# Interface mutations in a minibinder against a STAS/SEC14 domain-containing protein

Target, a STAS/SEC14 domain-containing protein from a viral metagenome: MSATNVNIEKFAEFTHLLTKDYRILYLTVEVAYPSPLQWTFFINELNENLNVLKKLDCRFAFILDMNKIGLISSNYILEFVNVLKSESELLESKLIASSIIYEGSLINKLFEIVKYFYETKKPIEFVSDMRKAIAFIESHEKD

Starting minibinder, 76 residues: NEDEEELERLLRQMDAAKDWYPIVLAAYNYVKKNPNGGSKEKLKFYKELLKELIEEFKDVKKEFEKLEKKIKKEKQ

Structure prediction before any mutation:
């Protein structure tokens, strides 16, 4: 086995899901406790995906599958929030809604603290599965 | 190896709980000092969250110490 296969597992994967009228940026967390290198790659990929969405002539939604996530550093969360803040015009103009697939309790509770640092302008909801995630986005599609 | 990678993961878990604790504590203290409505439920919420962070840290520390002893015995 090469060292590459052992040492280069991504924290999360990004997939674009196409619908008739909008795009879903689907993020799936694959590592519970990311290393600094994994986190840096994730932030770079997040910025790249947001740049793609800026260039598209359609609206988009987020689906974040966080079922595998563990308790990660508050500094990482703040960094993620700061990327979103830097894209406020994109999010205000093109984001429909965000669904977070997560059934745990600790991260949900910590999200209440994140709201001190970041006021979201678009609907966001924690849901139990992908069908509910899509239903939530569809309920806000006309907004 | 696999055990040493797990030690590093356990350290990151402990560090995360340590990072969140003062942030949650600051939020708790802010609500406690500001007598705006609804603060009893928020105080209970943050108090329980602080307890959860402490328990997370303690549980992970026990696992870390157990694994650390295992590795030391295997290297005798």
């Amino acid at each position: 086995m090469s060292a590459t296969n052992v040492n280069i597992e991504k924290f999360a994967e990004f997939t674009h899901l196409l619908t008739k009228d909008y795009r879903i940026l689907y993020l799936t967390v694959e590592v519970a406790y990311p290393s600094p290198l994994q986190w840096t790659f994730f932030i770079n990929e997040l910025n790249e995906n947001l740049n793609v969405l800026k260039k598209l002539d359609c609206r988009f939604a987020f689906i974040l599958d966080m079922n595998k996530i563990g308790l990660i550093s508050s500094n990482y969360i703040l960094e993620f929030v700061n990327v979103l803040k830097s894209e406020s015009e994109l999010l205000e103009s093109k984001l429909i809604a965000s669904s977070i697939i997560y059934e745990g309790s600790l991260i949900n509770k910590l999200f209440e603290i994140v709201k001190y640092f970041y006021e979201t302008k678009k609907p966001i909801e924690f849901v139990s599965d992908m069908r509910k995630a899509i239903a939530f986005i569809e309920s806000h599609e006309k907004d | 190896n696999e055990d040493e990678e797990e030690l590093e993961r356990l350290l990151r878990q402990m560090d995360a709980a340590k990072d969140w604790y003062p942030i949650v504590l600051a939020a708790y203290n802010y609500v406690k000092k500001n007598p705006n409505g609804g603060s009893k439920e928020k105080l209970k919420f943050y108090k329980e969250l602080l307890k959860e962070l402490i328990e997370e840290f303690k549980d992970v520390k026990k696992e870390f110490e157990k694994l650390e002893k295992k590795i030391k015995k295997e290297k005798q």

The target site has a hydrophobic surface formed by L71, I72, I77, L110, I113 and F117, bordered by the Y33–S35 loop, S73, S74 and K109. Binder helix 1 places R12 and Q13 against the loop, A16, W20 and I23 on the hydrophobic surface, and D19 beside target S73. Helix 2 sets F45, Y46, L49 and E52 against the target's K109–I113 stretch.

All structures and binding effects described here are computed predictions, not measurements. Each trial mutates the parent sequence, the best design so far, and is compared with it.

## Trial 1: R12I

R12I reduces predicted binding. In helix 1, R12 hydrogen-bonds to the backbone of target Y33 and P34 and rests against P34 and S35, whereas isoleucine only grazes this segment. The loss probably reflects a shorter side chain that cannot donate hydrogen bonds, and it comes despite a new contact between binder L53 and target L71.

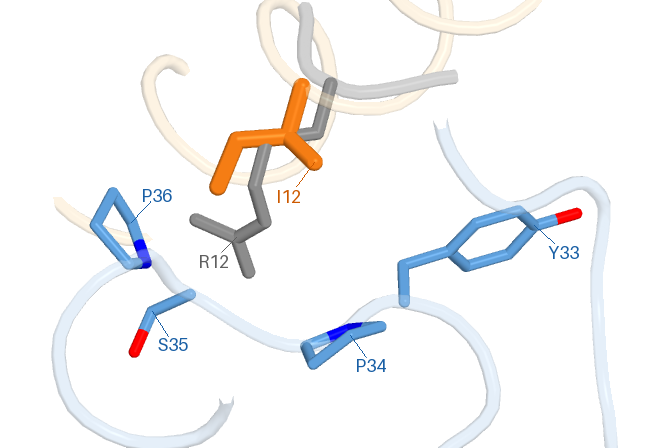
R12I beside target Y33, P34, S35 and P36, with the old side chain in gray, the new one in orange and target residues in blue. The close-ups each come from a single predicted structure, whose polar contacts are dashed; the text goes by what most predictions agree on, which may be fewer bonds.

## Trial 2: Q13Y/A17Y

Q13Y/A17Y gives a predicted loss. Both helix 1 tyrosines reach target L71, with Y13 still on target Y33 and Y17 also meeting L106. However, binder I23 leaves target F117, and binder D19 switches its hydrogen bonding from target S73 to S74. The added bulk may shift the helix.

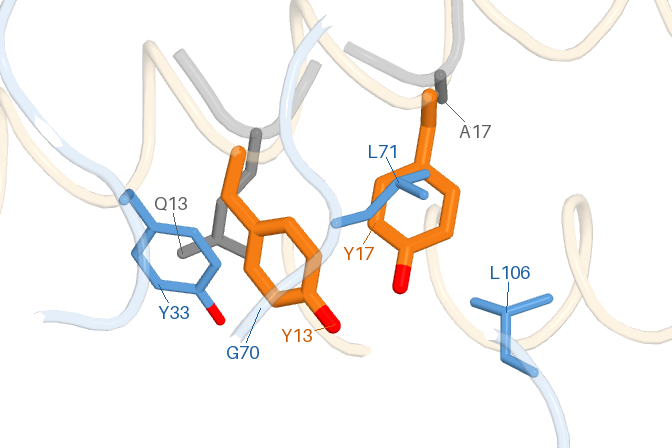
Q13Y/A17Y with target Y33, G70, L71 and L106.

## Trial 3: L49R/E52V

Predicted binding is much weaker with L49R/E52V. In the parent's helix 2, L49 lies against target K109 and L110, and E52 forms a salt bridge with K109. The variant cannot be placed reliably on the target, so its contacts are unknown. Adding a positive charge near the lysine while removing its acidic partner is plausibly unfavorable.

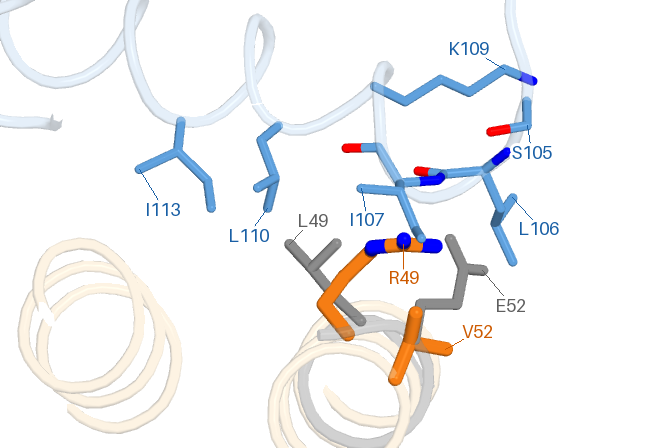
L49R/E52V with target residues including L106, K109, L110 and I113.

## Trial 4: Q13R/A27F

Q13R/A27F is predicted to improve binding. In helix 1, R13 keeps the glutamine's contact with target Y33 and adds a hydrogen bond to it. F27 lies against target I113 and Y116, a largely nonpolar surface that alanine scarcely reaches. Either mutation could account for the gain, and both are carried forward.

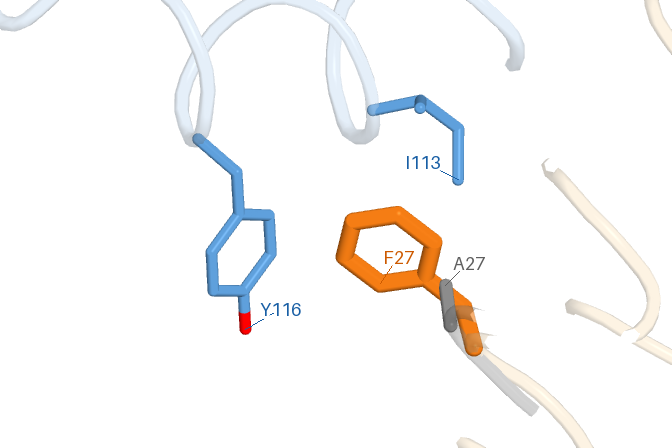
A27F with target I113 and Y116.

## Trial 5: E56Y

E56Y yields a predicted gain. The helix 2 glutamate only skims target Y33 and L71, while tyrosine settles against L71, and an aromatic ring probably suits that leucine better than a carboxylate does. The backbone of binder D19 also gains a hydrogen bond to target S74. E56Y joins the parent sequence.

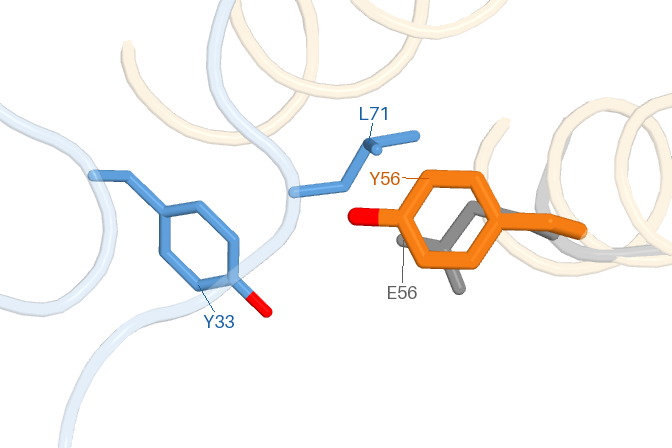
E56Y with target Y33 and L71.

## Trial 6: R13Y

R13Y sharply reduces predicted binding. Tyrosine stays against target Y33 but lacks the arginine's hydrogen bond. Neighboring binder R12 also comes to lie against Y33, losing its hydrogen bonds to the loop backbone and its packing against target P34. This disturbance may explain the size of the loss, although it does not accompany Y13 in trial 2.

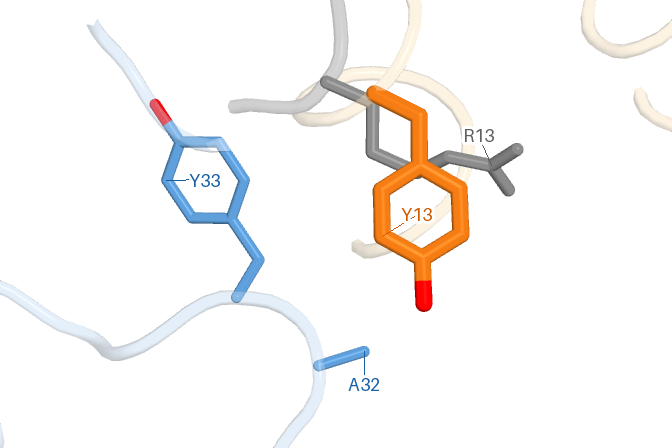
R13Y with target A32 and Y33.

## Trial 7: F27A/Y56E

The double reversion F27A/Y56E is expected to be a weaker binder. A27 gives up the contacts with target I113 and Y116, and E56 hardly reaches target L71. The result agrees with the benefit of Y56 in trial 5 but does not isolate the contribution of F27.

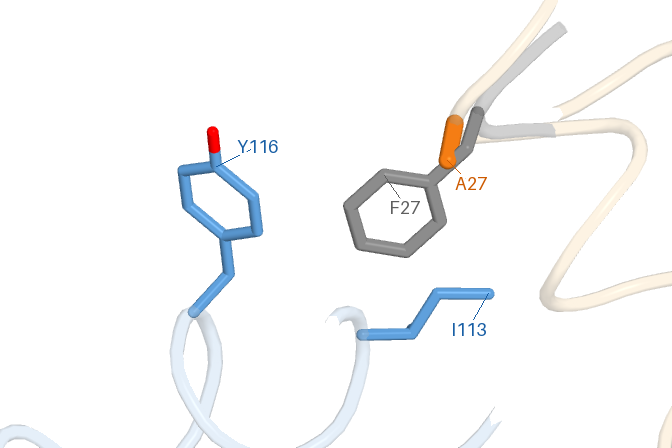
F27A with target I113 and Y116.

## Trial 8: R12E

R12E causes a large predicted loss. Glutamate keeps no persistent contact with the target, and its carboxylate is likely repelled by the backbone carbonyls that accept hydrogen bonds from arginine. The backbone of binder D19 also loses its bond to target S74. A new hydrogen bond between binder Y56 and target Y33 does not compensate.

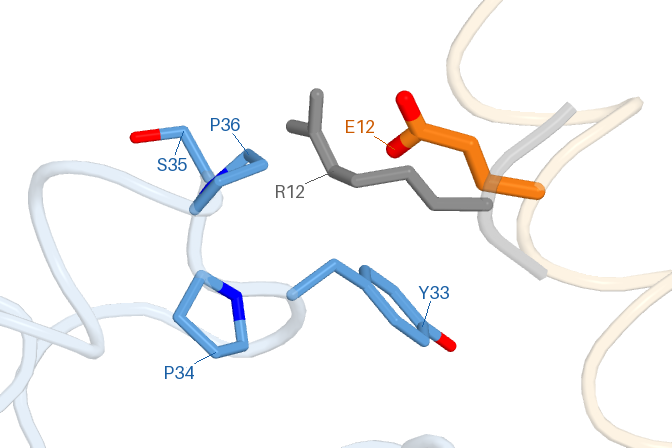
R12E with target Y33, P34, S35 and P36.

## Trial 9: E52D

Predicted binding is essentially unchanged by E52D. The shorter aspartate no longer lies along target K109 but retains the salt bridge, suggesting that charge matters more than length here. Binder W20 also replaces V24 as a contact for target I113. The parent sequence keeps E52.

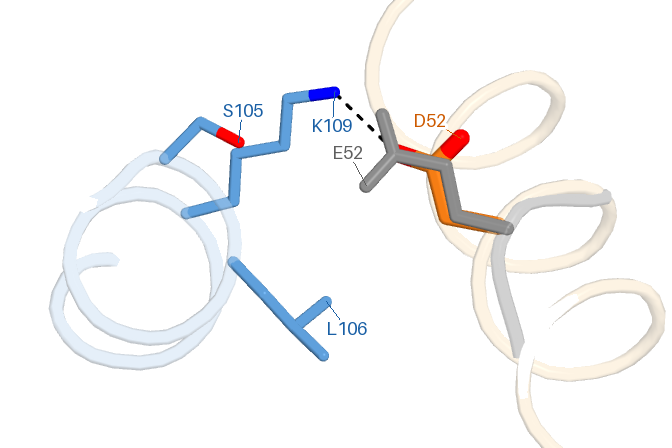
E52D with target S105, L106 and K109.

## Trial 10: Y46M/E52F

Y46M/E52F is predicted to impair binding severely. These helix 2 mutations remove an aromatic ring from target I113 and the acidic partner of target K109. The modelled arrangement is too uncertain to assign new contacts. Loss of the salt bridge is a possible cause shared with trial 3, but Y46M may also contribute.

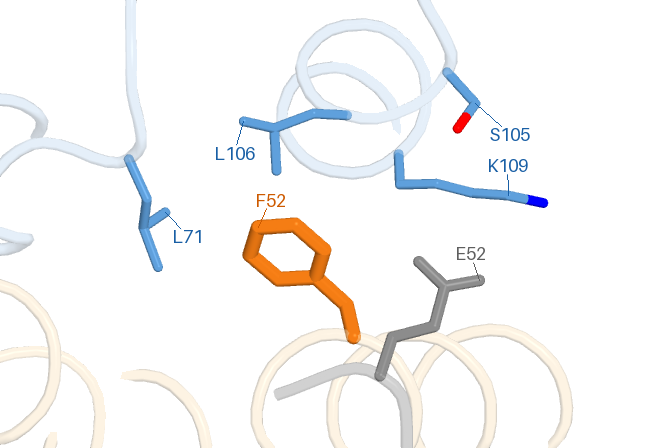
E52F with target L71, S105, L106 and K109.

## Trial 11: Y56N

With Y56N, predicted binding is weaker. The small, polar asparagine makes only marginal contact with target L71, and binder L53, which now meets that leucine, apparently cannot replace the ring. Binder R12 also loses its packing against target P34, and the D19 backbone loses its bond to target S74.

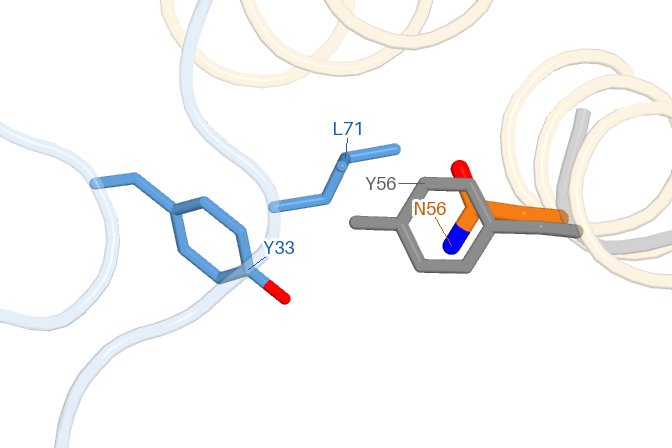
Y56N with target Y33 and L71.

## Trial 12: A17F

A17F lowers predicted binding. Despite its size, phenylalanine engages target L71 as little as alanine does. Helix 2 gains contacts with target S105 and L106, but binder I23 leaves target F117 and the D19 backbone bond to target S74 disappears. The F117 contact is also lost in the variant carrying Y17, suggesting that a ring here changes how helix 1 sits.

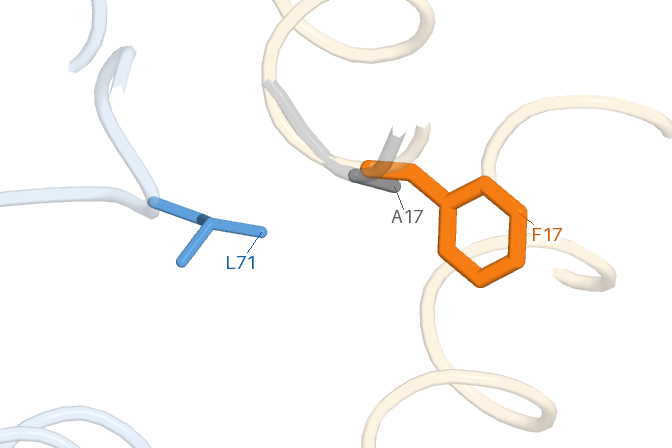
A17F with target L71.

## Trial 13: K42M/Y56H

K42M/Y56H results in a predicted loss. At position 42 of helix 2, lysine and methionine alike only brush target Y116, while H56 preserves the contact with target L71. The contacts therefore do not explain the result, though the smaller, more polar histidine may cover the leucine less well.

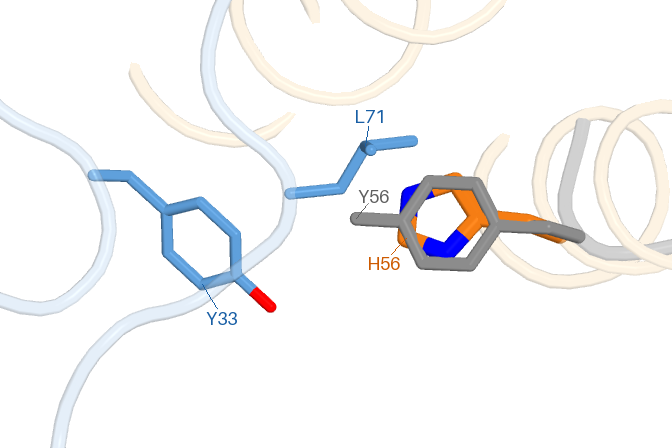
Y56H with target Y33 and L71.

## Trial 14: R13W/F27W

The R13W/F27W variant is expected to be a much weaker binder. W27 retains the contacts with target I113 and Y116. W13 spreads over target A32, Y33 and L71 without hydrogen-bonding to Y33, and binder R12 loses its hold on the loop backbone. The resemblance to R13Y points to position 13, although an effect of W27 cannot be excluded.

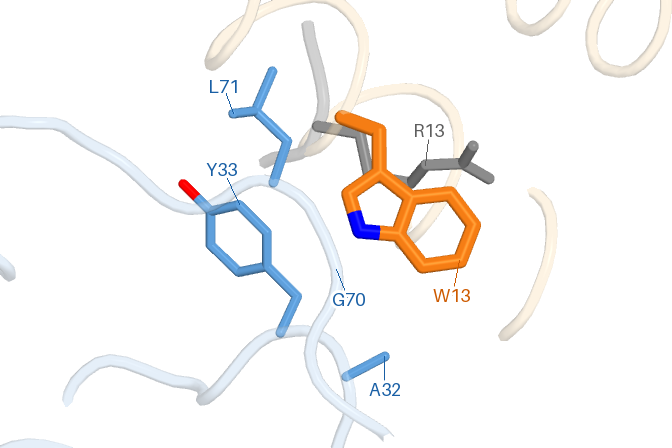
R13W with target A32, Y33, G70 and L71.

## Trial 15: I23V

I23V leaves predicted binding about the same. Valine still reaches target F117 from helix 1, and binder D19 adds packing against target S73. Either branched hydrophobic residue appears adequate, and the parent sequence retains I23.

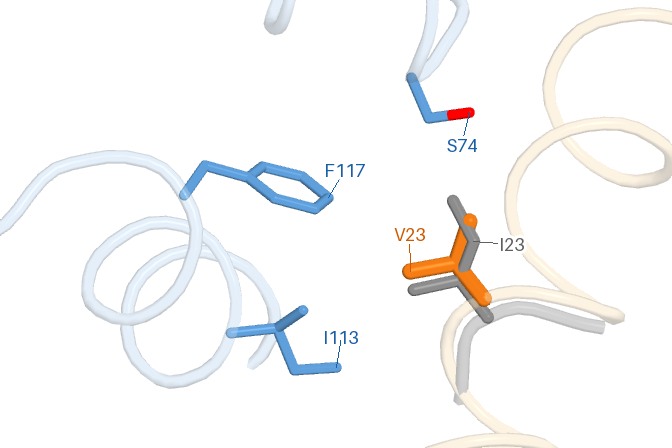
I23V with target S74, I113 and F117.

## Trial 16: V24I/E52T

Predicted binding is greatly reduced by V24I/E52T. In helix 1, I24 fails to keep the valine's contact with target I113. T52 still lies against target K109 but cannot form a salt bridge, and binder R12 loses its bond to the backbone of target P34. The missing charge is again a plausible cause, but it cannot be separated from V24I.

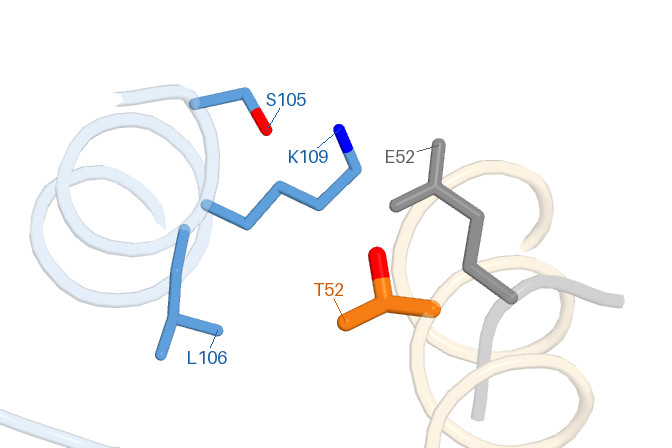
E52T with target S105, L106 and K109.

## Trial 17: D19E

D19E is roughly neutral for predicted binding. Aspartate hydrogen-bonds to target S73 and, through its own backbone, to S74. Glutamate bonds to both serines with its side chain, so this polar edge seems to accommodate either length. D19 stays in the parent sequence.

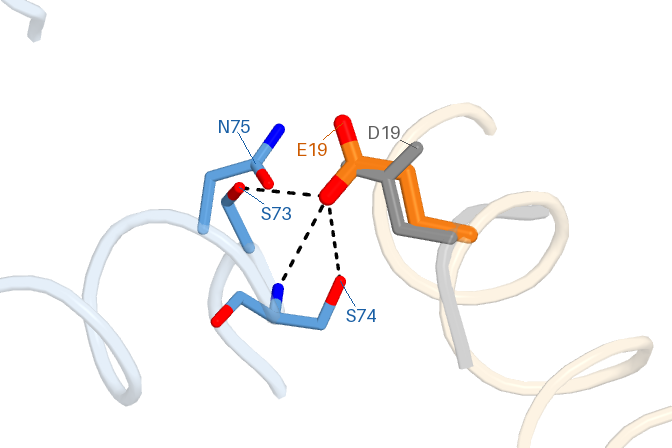
D19E with target S73, S74 and N75.

## Trial 18: R13A

R13A is predicted to impair binding. Alanine still touches target Y33, now joined by binder R9, but the arginine's hydrogen bond is gone. Binder A16 also leaves target I72, and D19 shifts its side-chain bonding from target S73 to S74. Together with R13Y, this suggests that packing against Y33 is not enough to replace R13.

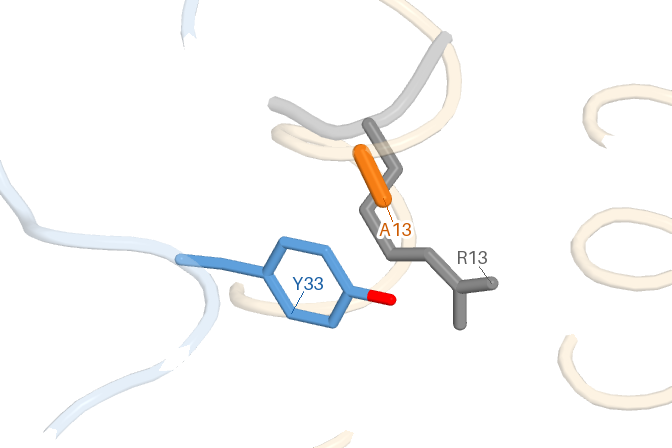
R13A with target Y33.

## Final design: Q13R/A27F/E56Y

The best design overall comes from trial 5. Its predicted binding is much stronger than that of the starting minibinder, and its interface is modelled with confidence.

Final sequence: NEDEEELERLLRRMDAAKDWYPIVLAFYNYVKKNPNGGSKEKLKFYKELLKELIEYFKDVKKEFEKLEKKIKKEKQ

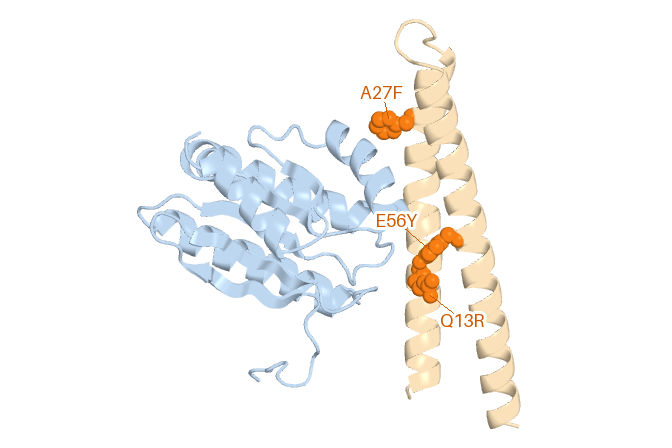
The final complex, with the target in pale blue, the binder in pale orange and the side chains introduced by Q13R/A27F/E56Y as orange spheres.

## What the predictions favor

At the target's Y33–S35 loop, the predictions favor long hydrogen-bond donors: binder R12 for the backbone and R13 for Y33. They also favor an acid at binder position 52, opposite target K109, although every trial that removes this charge includes another mutation. Aspartate and glutamate perform similarly there and at position 19, beside target S73 and S74.

On the hydrophobic surface, the preferred design sets Y56 against target L71, F27 against I113 and Y116, and isoleucine at position 23 against F117, where valine also serves. The benefit of F27 is not established on its own. Binder A16, W20, V24, F45, Y46 and L49 complete the packing, but none is tested individually.

The predictions disfavor isoleucine and especially glutamate at binder position 12, aromatic rings at 13 or 17, alanine at 13, and smaller polar residues at 56. Added bulk appears useful where it covers nonpolar target surface while leaving R12 bonded to the loop and I23 against target F117.